Designing a nanobody against a DUF4440 domain-containing protein

The target, a DUF4440 domain-containing protein from Actinomycetes: MTTTDQRPVPSGTSTSSLAPQDPRSVEQLVAPVARRAVEIVRDMRPENSLSRLVTPEVGQHLARRAALTRRLRASTGYAPTRQLEVTGVRICVVNARTVEASCVLREPDRARFLAMRWELRHSGWRVTVLEIG

The starting nanobody, numbered sequentially along its chain: EVQLVESGGGVVQPGRSLRLSCAASGFTFSDYFMHWVRQAPGKGLEWIGNILSGGFTIYNPSLKSLVTISRDDSTNTLYLQMNSLRAEDTAIYYCARGSGAGFYGPGGYAYWGKGTLVTVSS

A model of the two together, with the target as the first chain:
Amino acid sequence: MTTTDQRPVPSGTSTSSLAPQDPRSVEQLVAPVARRAVEIVRDMRPENSLSRLVTPEVGQHLARRAALTRRLRASTGYAPTRQLEVTGVRICVVNARTVEASCVLREPDRARFLAMRWELRHSGWRVTVLEIG
Amino acid sequence: EVQLVESGGGVVQPGRSLRLSCAASGFTFSDYFMHWVRQAPGKGLEWIGNILSGGFTIYNPSLKSLVTISRDDSTNTLYLQMNSLRAEDTAIYYCARGSGAGFYGPGGYAYWGKGTLVTVSS
């Protein structure tokens, strides 16, 4: 095997080497959690699949949105796109226990934002605010 | 009660700059993500960008070279700076408060201002 992956490395990051409590370790979680949150809302992923990474309040909001999607599908035949690209991940370390994060959600005919607040709890980092535009 | 009041709109010539303000009251401003959204005549809502509690901004990629969002948590005020205005920037501009505990459906905002009209006209 001769291939060396020479992708550009974002400035200041190899977040896989960071201690779990280091707020910069959140960066690697943003895109996977964003994808899963969107999939939950689209009713394409179990509502509890983020239960270890979100607060109960965020989980309940995701569940309510998934239920709305199910109702819309039942009444109109609406089917959300399965396509999603998560790009433009950025974080802002607010303090040792709080990180805010954002990304762009690209769908076939639109781009939306996703924003998160992560807070360090005794059980690890948790999403305490999640907004999809 | 939550209130958001936009101001600073008006008639401006193409190529000029304009700064809009949004005065917020009835909630702890610094706890919330804040947004700017616009609606041009006959069109749907277009998200401009947001600013997170820590001052970090996210912009609609099609507008990011033209706009800057800022906030002053000491005066509970959100700002939108727009530069190099064009006729297609004519719209009603709204500020909106994001959810502090989650999100709502498409559009995602619980509270909106009444908007301020910007007309770009020679």
């Amino acid at each position: 095997m001769t291939t060396t992956d020479q992708r550009p490395v974002p400035s200041g990051t190899s977040t896989s080497s960071l201690a779990p409590q280091d707020p910069r370790s959140v960066e690697q979680l943003v895109a996977p959690v964003a994808r899963r949150a969107v999939e939950i809302v689209r009713d394409m992923r179990p509502e509890n699949s983020l239960s270890r990474l979100v607060t109960p309040e965020v989980g309940q909001h995701l569940a309510r949105r998934a239920a709305l999607t199910r109702r819309l599908r039942a009444s109109t035949g609406y089917a959300p796109t399965r396509q999603l690209e998560v790009t433009g991940v950025r974080i802002c370390v607010v303090n040792a226990r709080t990180v805010e994060a954002s990304c762009v959600l690209r769908e076939p005919d639109r781009a939306r934002f996703l924003a998160m607040r992560w807070e360090l709890r005794h059980s690890g980092w948790r999403v305490t605010v999640l907004e999809i535009g | 009660e939550v209130q958001l009041v936009e101001s600073g709109g008006g008639v401006v010539q193409p190529g000029r700059s304009l700064r809009l303000s949004c005065a917020a009251s009835g909630f702890t401003f610094s706890d919330y993500f804040m947004h700017w959204v616009r609606q041009a005549p006959g069109k749907g809502l277009e998200w401009i960008g947001n600013i997170l509690s820590g001052g970090f901004t996210i912009y609609n990629p099609s507008l990011k070279s033209l706009v800057t969002i800022s906030r002053d948590d000491s005066t509970n005020t959100l700002y939108l700076q727009m530069n190099s205005l064009r006729a297609e920037d004519t719209a009603i501009y709204y500020c909106a408060r994001g959810s502090g505990a989650g999100f709502y459906g498409p559009g995602g905002y619980a509270y909106w201002g009444k908007g301020t009209l910007v007309t770009v006209s020679s």

All structures and binding effects described here were computed, and none should be taken as an experimental measurement.

The first trial changed Leu52 to Met in CDR2. The starting nanobody could not be placed reliably on the target, so the leucine had no assignable partners. The change was predicted to boost binding, and the variant became the parent sequence. Met52 lay against the target's strand residues Arg90 and Ala101, where its flexible, unbranched chain may have fitted more easily than leucine.

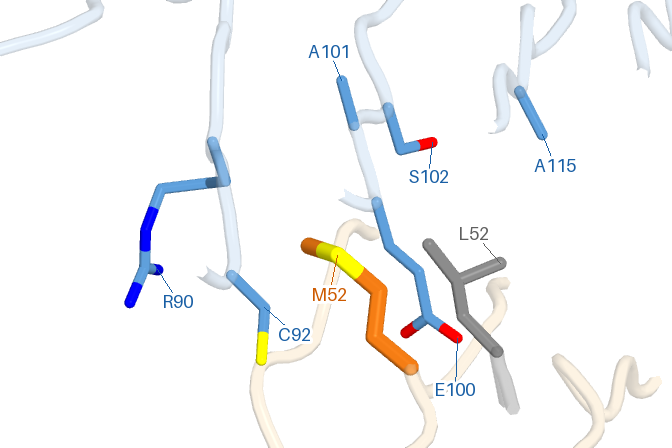
Leu52 to Met, with the old side chain gray, the new one orange and target residues, including Arg90 and Ala101, blue. The close-ups each come from a single predicted structure, whose polar contacts are dashed; the description keeps to bonds found in a majority of the models.

Trial 2 changed Gly54 to Arg, at a CDR2 position that only grazed the target's Cys92 and Glu100. The modelled interface improved, and the change was kept. Arg54 packed against target Cys92 and Val94 and hydrogen-bonded to the Val94 backbone. That added reach apparently outweighed a lost contact between binder Pro61 and target Ala111.

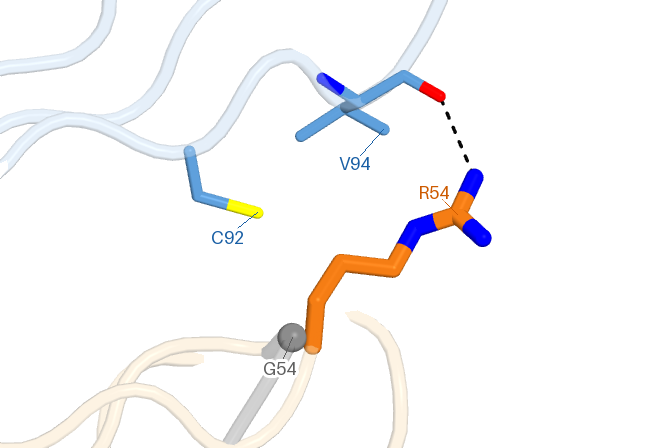
Gly54 to Arg beside target Cys92 and Val94.

Trial 3 combined Phe33 to Lys in CDR1, Asn50 to Ser in CDR2 and Ser99 to Gln in CDR3. The phenylalanine had covered target Glu100, Ala101 and Ala115, while the asparagine and serine hydrogen-bonded to target Ser102 and Glu131, respectively. The variant scored far below the parent sequence and had no dependable binding mode. Burying a charge in place of the ring was one plausible cause, though disturbed hydrogen bonds could also have contributed.

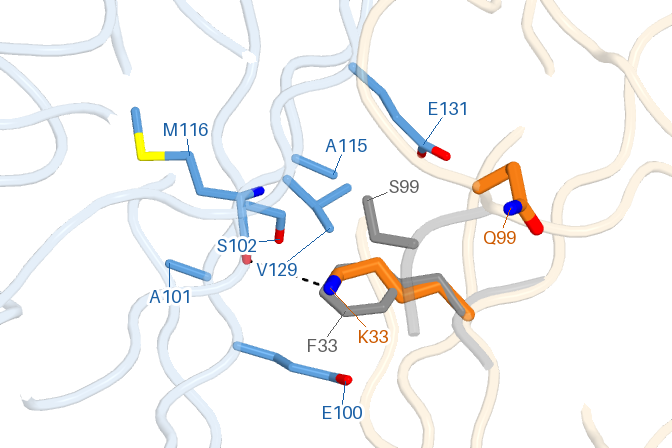
Phe33 to Lys and Ser99 to Gln, with target Glu100, Ala115 and Glu131.

Trial 4 changed only Phe33 to His, over the same target patch of Glu100, Ala101 and Ala115. Predicted binding diminished sharply, and the nanobody's placement became uncertain. Histidine is also aromatic, so the site probably depended on the size and hydrophobicity of the phenyl ring.

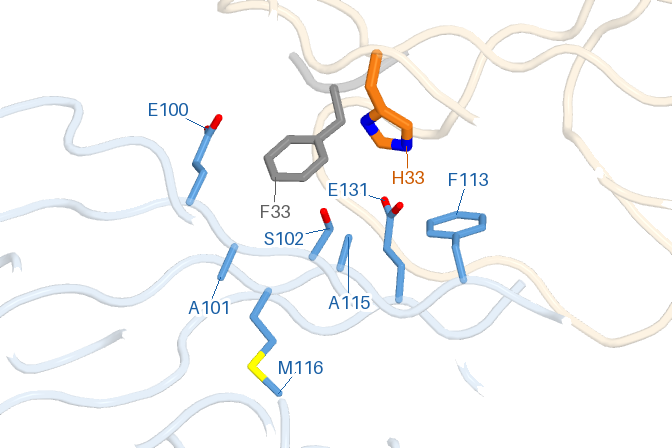
Phe33 to His near target Glu100, Ala101 and Ala115.

In trial 5 the change was Ser53 to Tyr in CDR2, where both backbone and hydroxyl had hydrogen-bonded to target Glu100. The modelled interface deteriorated badly, leaving no well-defined complex. Tyrosine carries its hydroxyl much farther from the backbone and probably could not reproduce serine's close approach to the carboxylate.

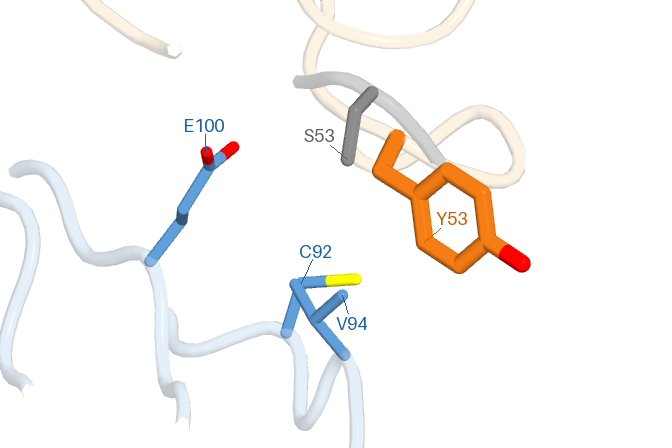
Ser53 to Tyr with target Cys92, Val94 and Glu100.

Trial 6 paired Arg54 to Ser with Gly107 to Asn. The arginine had engaged target Cys92 and Val94, whereas the CDR3 glycine had no persistent partner. This variant scored below the parent sequence. Ser54 hydrogen-bonded to target Glu100, Asn107 stayed unengaged, and the nanobody shifted. Its Phe33 traded target Ala101 for Val129 and Glu131, and its His35 bonded to that glutamate, but its Trp47 left target Arg112 and its Asn50 released target Ser102. The new contacts apparently did not repay those losses.

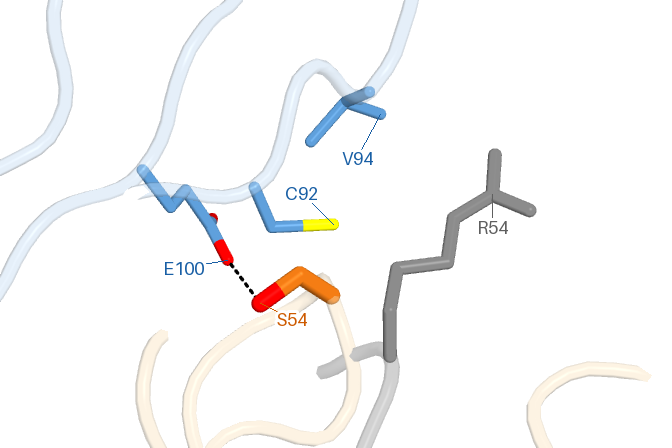
Arg54 to Ser beside target Cys92, Val94 and Glu100.

Trial 7 changed Phe56 to Leu in CDR2 and Gly98 to Tyr in CDR3. The phenylalanine had rested on target Arg90 and Cys92, and the glycine had scarcely reached target Glu131. Together the changes were predicted to boost binding, and both were carried forward. Leu56 retained the Arg90 contact, and Tyr98 lay against target Phe113 and Glu131, while binder Tyr109 came away from Phe113. Filling the space beside the glycine may have helped, but neither change was tested alone.

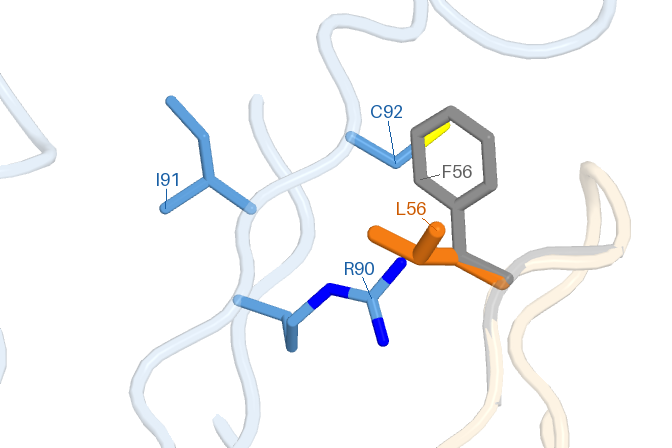
Phe56 to Leu with target Arg90, Ile91 and Cys92.

Met52 to Phe and Pro106 to Ala came together in trial 8. The methionine by then touched target Arg90, Glu100, Ala101 and Ser102, and the CDR3 proline made no lasting contact. The result fell far below the parent sequence, with no reliable docking. A rigid ring may have been a poor fit where methionine could bend, although removing the proline could also have loosened CDR3.

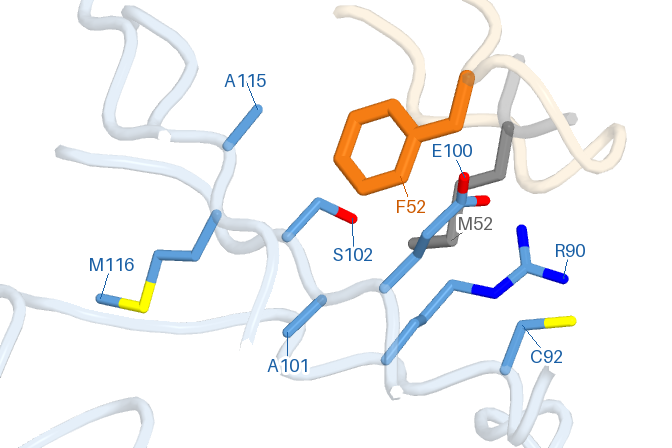
Met52 to Phe among target Arg90, Glu100, Ala101 and Ser102.

Trial 9 made the Arg54 to Ser change alone, replacing the side chain that met target Cys92 and Val94. The modelled interface deteriorated. Ser54 touched Cys92 and hydrogen-bonded to target Glu100, but no longer reached Val94. The nanobody shifted, gaining contacts with target Met116 and Arg117, while its Trp47 lost target Val104 and Arg112 and its Asn50 lost target Ser102. Serine was thus enough to cause a decline, perhaps because arginine's longer reach helped hold the orientation.

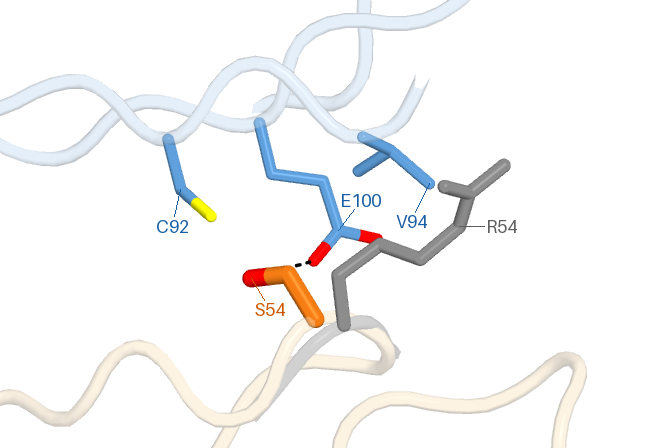
Arg54 to Ser near target Cys92, Val94 and Glu100, with the old binder laid onto the new pose.

Trial 10 combined Thr57 to Ala in CDR2 with Gly100 to Phe and Ala101 to Arg in CDR3. The threonine's backbone had bonded to target Arg90. Both CDR3 residues had brushed target Val129, and the glycine also Glu131. The variant scored above the parent sequence and replaced it. Ala57 kept the backbone bond, binder Arg101 found no stable partner, and Phe100 bridged the target's helical Val58 and His61 and its strand residues Val129 and Leu130. As the pose adjusted, the backbone of binder Asp31 bonded to target Arg117, and binder Phe33 gained target Met116 and Glu131. Burial of the new ring seemed the likeliest benefit, though it was not isolated.

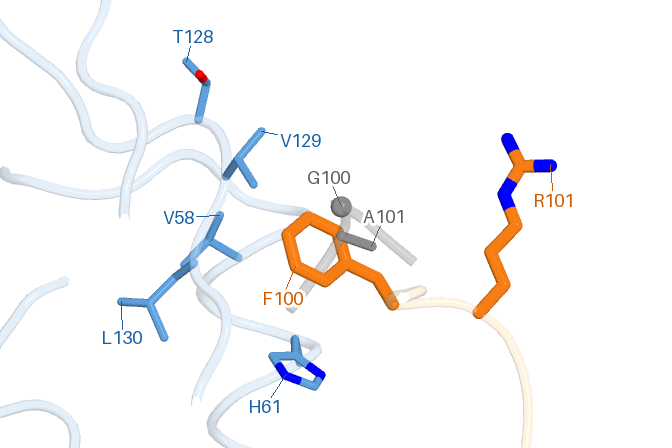
Gly100 to Phe and Ala101 to Arg near target Val58, His61, Val129 and Leu130, with the old binder laid onto the new pose.

Trial 11 changed Tyr98 to Val, at a point when the tyrosine rested on target Glu131. This was predicted to diminish binding greatly. Valine still touched Glu131 and also target Phe113, so local contacts did not explain the drop. Binder Asp31 and Phe33, however, lost their recently gained contacts, suggesting that tyrosine helped seat CDR1 indirectly.

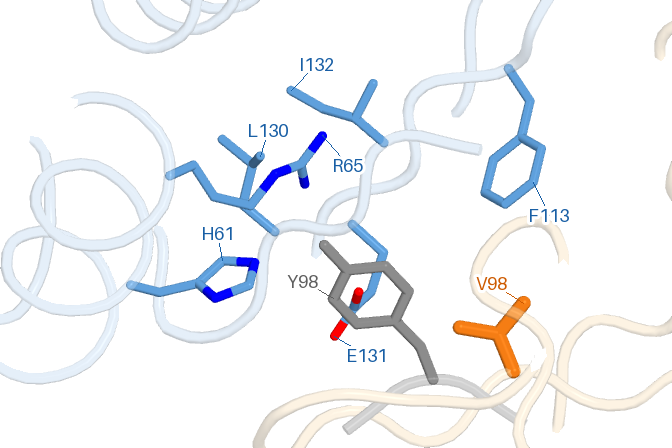
Tyr98 to Val with target Phe113 and Glu131.

In trial 12, Ile58 to Tyr accompanied Tyr59 to Trp in CDR2. The isoleucine had sat against target Arg90, Ser102 and Cys103, while its neighbour only skimmed target Val104. The modelled interface deteriorated severely, and no convincing arrangement emerged. Both replacements were larger and may have crowded CDR2 away from the target's strands.

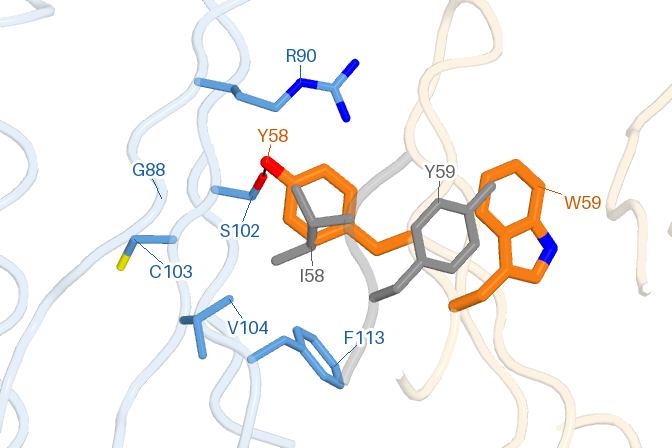
Ile58 to Tyr and Tyr59 to Trp beside target Arg90, Ser102, Cys103 and Val104.

Trial 13 changed Ser53 to Pro, Arg54 to Ser and Tyr104 to Phe. The serine had bonded to target Glu100, the arginine lay on target Cys92 and Val94, and the CDR3 tyrosine had no regular partner. The design scored far below the parent sequence. Pro53 touched Glu100 without hydrogen-bonding, as expected of a residue lacking both amide hydrogen and hydroxyl. Ser54 bonded to Glu100 but missed Val94, Phe104 remained unengaged, and binder Asn50 lost target Ser102. The CDR2 changes were the more likely cause.

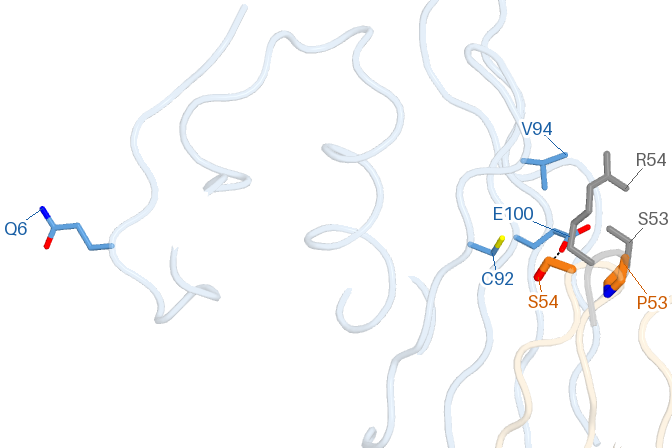
Ser53 to Pro and Arg54 to Ser with target Cys92, Val94 and Glu100.

Trial 14 paired Tyr98 to Glu with Phe100 to His. The tyrosine had contacted target Glu131, and the phenylalanine target Val58, His61, Val129 and Leu130. Predicted binding diminished steeply, and the complex was no longer well defined. An acid beside Glu131 could have been repelled, and histidine probably suited the largely nonpolar patch less well.

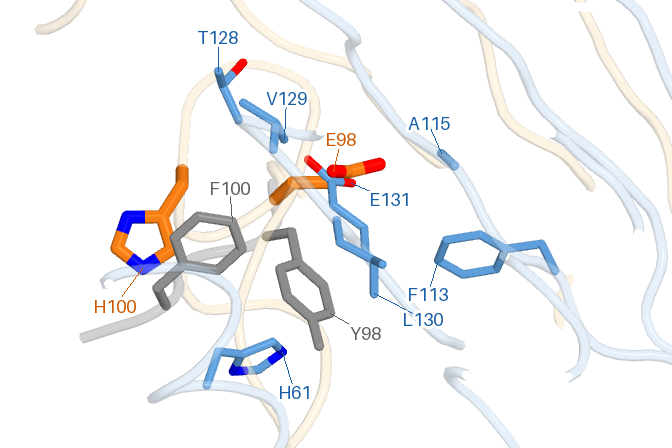
Tyr98 to Glu and Phe100 to His near target His61, Val129 and Glu131, with the variant laid onto the earlier pose.

Trial 15 changed Phe33 to Asn, replacing a ring that now spanned target Glu100, Ala115, Met116, Val129 and Glu131. The variant came in far below the parent sequence and could not be positioned with confidence. A small polar amide presumably could not cover so broad and hydrophobic a surface.

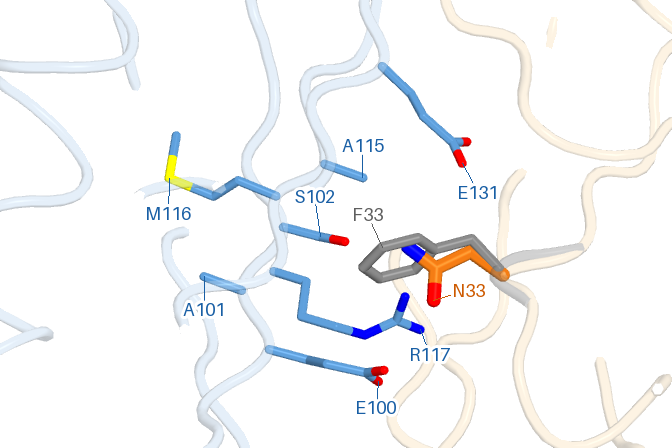
Phe33 to Asn near target Glu100, Ala115 and Met116, with the variant laid onto the earlier pose.

Trial 16 brought together Phe33 to Pro, Ile58 to Leu and Tyr98 to His. The original residues had met, respectively, the target patch around Ala115, the patch of Arg90, Ser102 and Cys103, and Glu131. A large deterioration of the modelled interface followed, with no trustworthy placement. Losing Phe33 may have sufficed, given the single changes there, so the trial said little about leucine at binder position 58.

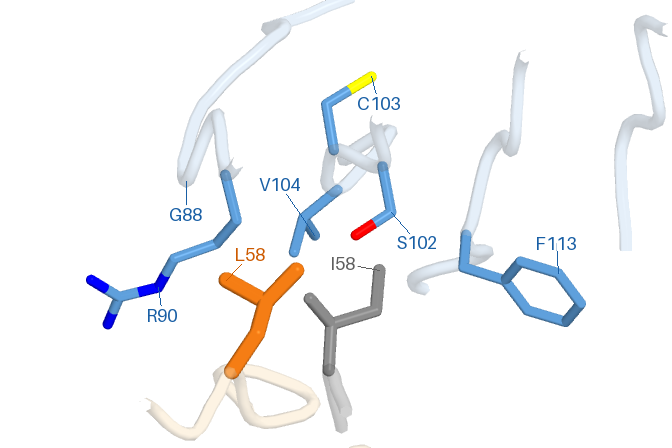
Ile58 to Leu with target Arg90, Ser102 and Cys103.

Trial 17 changed Arg54 to Pro and Ala57 to Ser. The arginine had packed against target Cys92 and Val94, and the alanine's backbone had bonded to target Arg90. The pair was predicted to diminish binding substantially. Yet those contacts survived, and binder Leu56 even gained Cys92, so the contacts offered no explanation. Backbone strain from proline, or loss of a positive charge near target Glu100, remained possibilities.

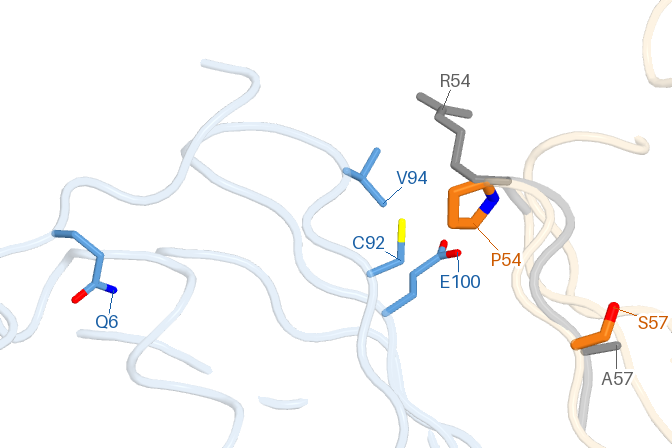
Arg54 to Pro and Ala57 to Ser, with target Cys92, Val94 and Glu100.

Trial 18 combined Phe33 to Ile, Met52 to Glu and Tyr98 to Trp. The methionine had nestled among target Arg90, Ile91, Glu100, Ala101 and Ser102, the phenylalanine covered the target's Ala115 patch, and the tyrosine met target Glu131. The variant scored far below the parent sequence, and its binding mode was unresolved. Altered packing at either aromatic position, or an acid buried near Glu100, could have been responsible.

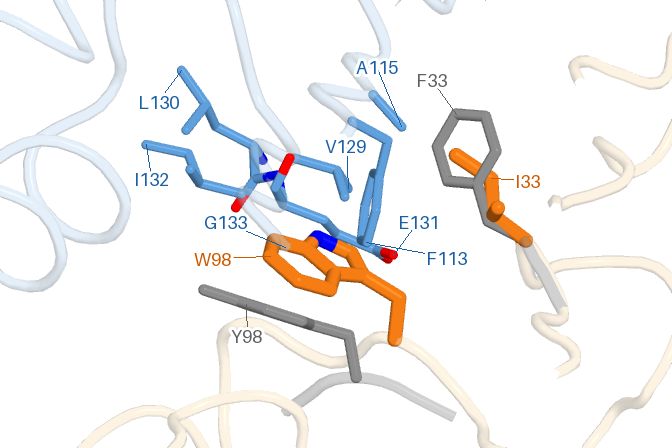
Tyr98 to Trp and Phe33 to Ile near target Phe113, Ala115 and Glu131, with the variant laid onto the earlier pose.

The best design was the one from trial 10, which scored far above the start and had a confidently predicted interface. It carried Leu52 to Met, Gly54 to Arg, Phe56 to Leu, Thr57 to Ala, Gly98 to Tyr, Gly100 to Phe and Ala101 to Arg.

Its sequence was: EVQLVESGGGVVQPGRSLRLSCAASGFTFSDYFMHWVRQAPGKGLEWIGNIMSRGLAIYNPSLKSLVTISRDDSTNTLYLQMNSLRAEDTAIYYCARYSFRGFYGPGGYAYWGKGTLVTVSS

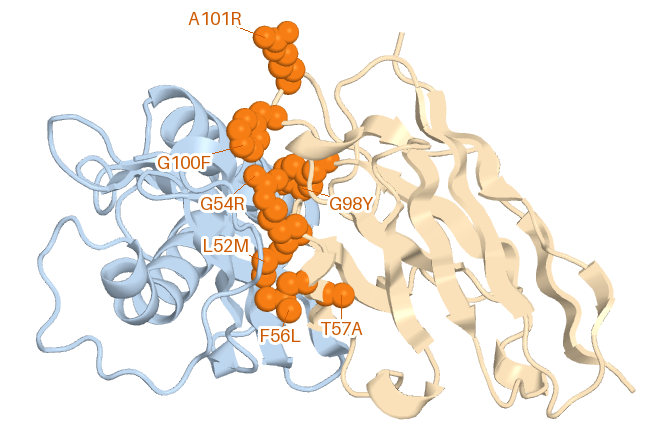
The final complex, with the target pale blue, the binder pale orange and side chains that differ from the start as orange spheres.

Overall, the predictions favored a binder that covered the target's strands with well-fitted hydrophobic side chains. Single changes supported phenylalanine at binder position 33, flexible methionine at 52, a long arginine at 54 reaching target Cys92 and Val94, and tyrosine at 98 beside target Glu131. They also favored a small hydrogen-bonding serine at binder position 53, facing target Glu100. Binder Phe100, between helix and strand, and Ile58 looked useful too, although their evidence came from combined changes.

Around this core, the favored design kept hydrogen bonds from binder His35 and Asn50 to target Glu131 and Ser102, and from the backbones of binder Asp31 and Ala57 to target Arg117 and Arg90. Its framework residues Trp47 and Pro61 added packing around target Val104. The predictions argued against polar replacements at binder position 33, a bulky residue at 53, and shorter side chains at 54 or 98. More tentatively, they disfavored proline at 53 or 54, larger rings at 52, 58 or 59, and acidic side chains next to the target's glutamates.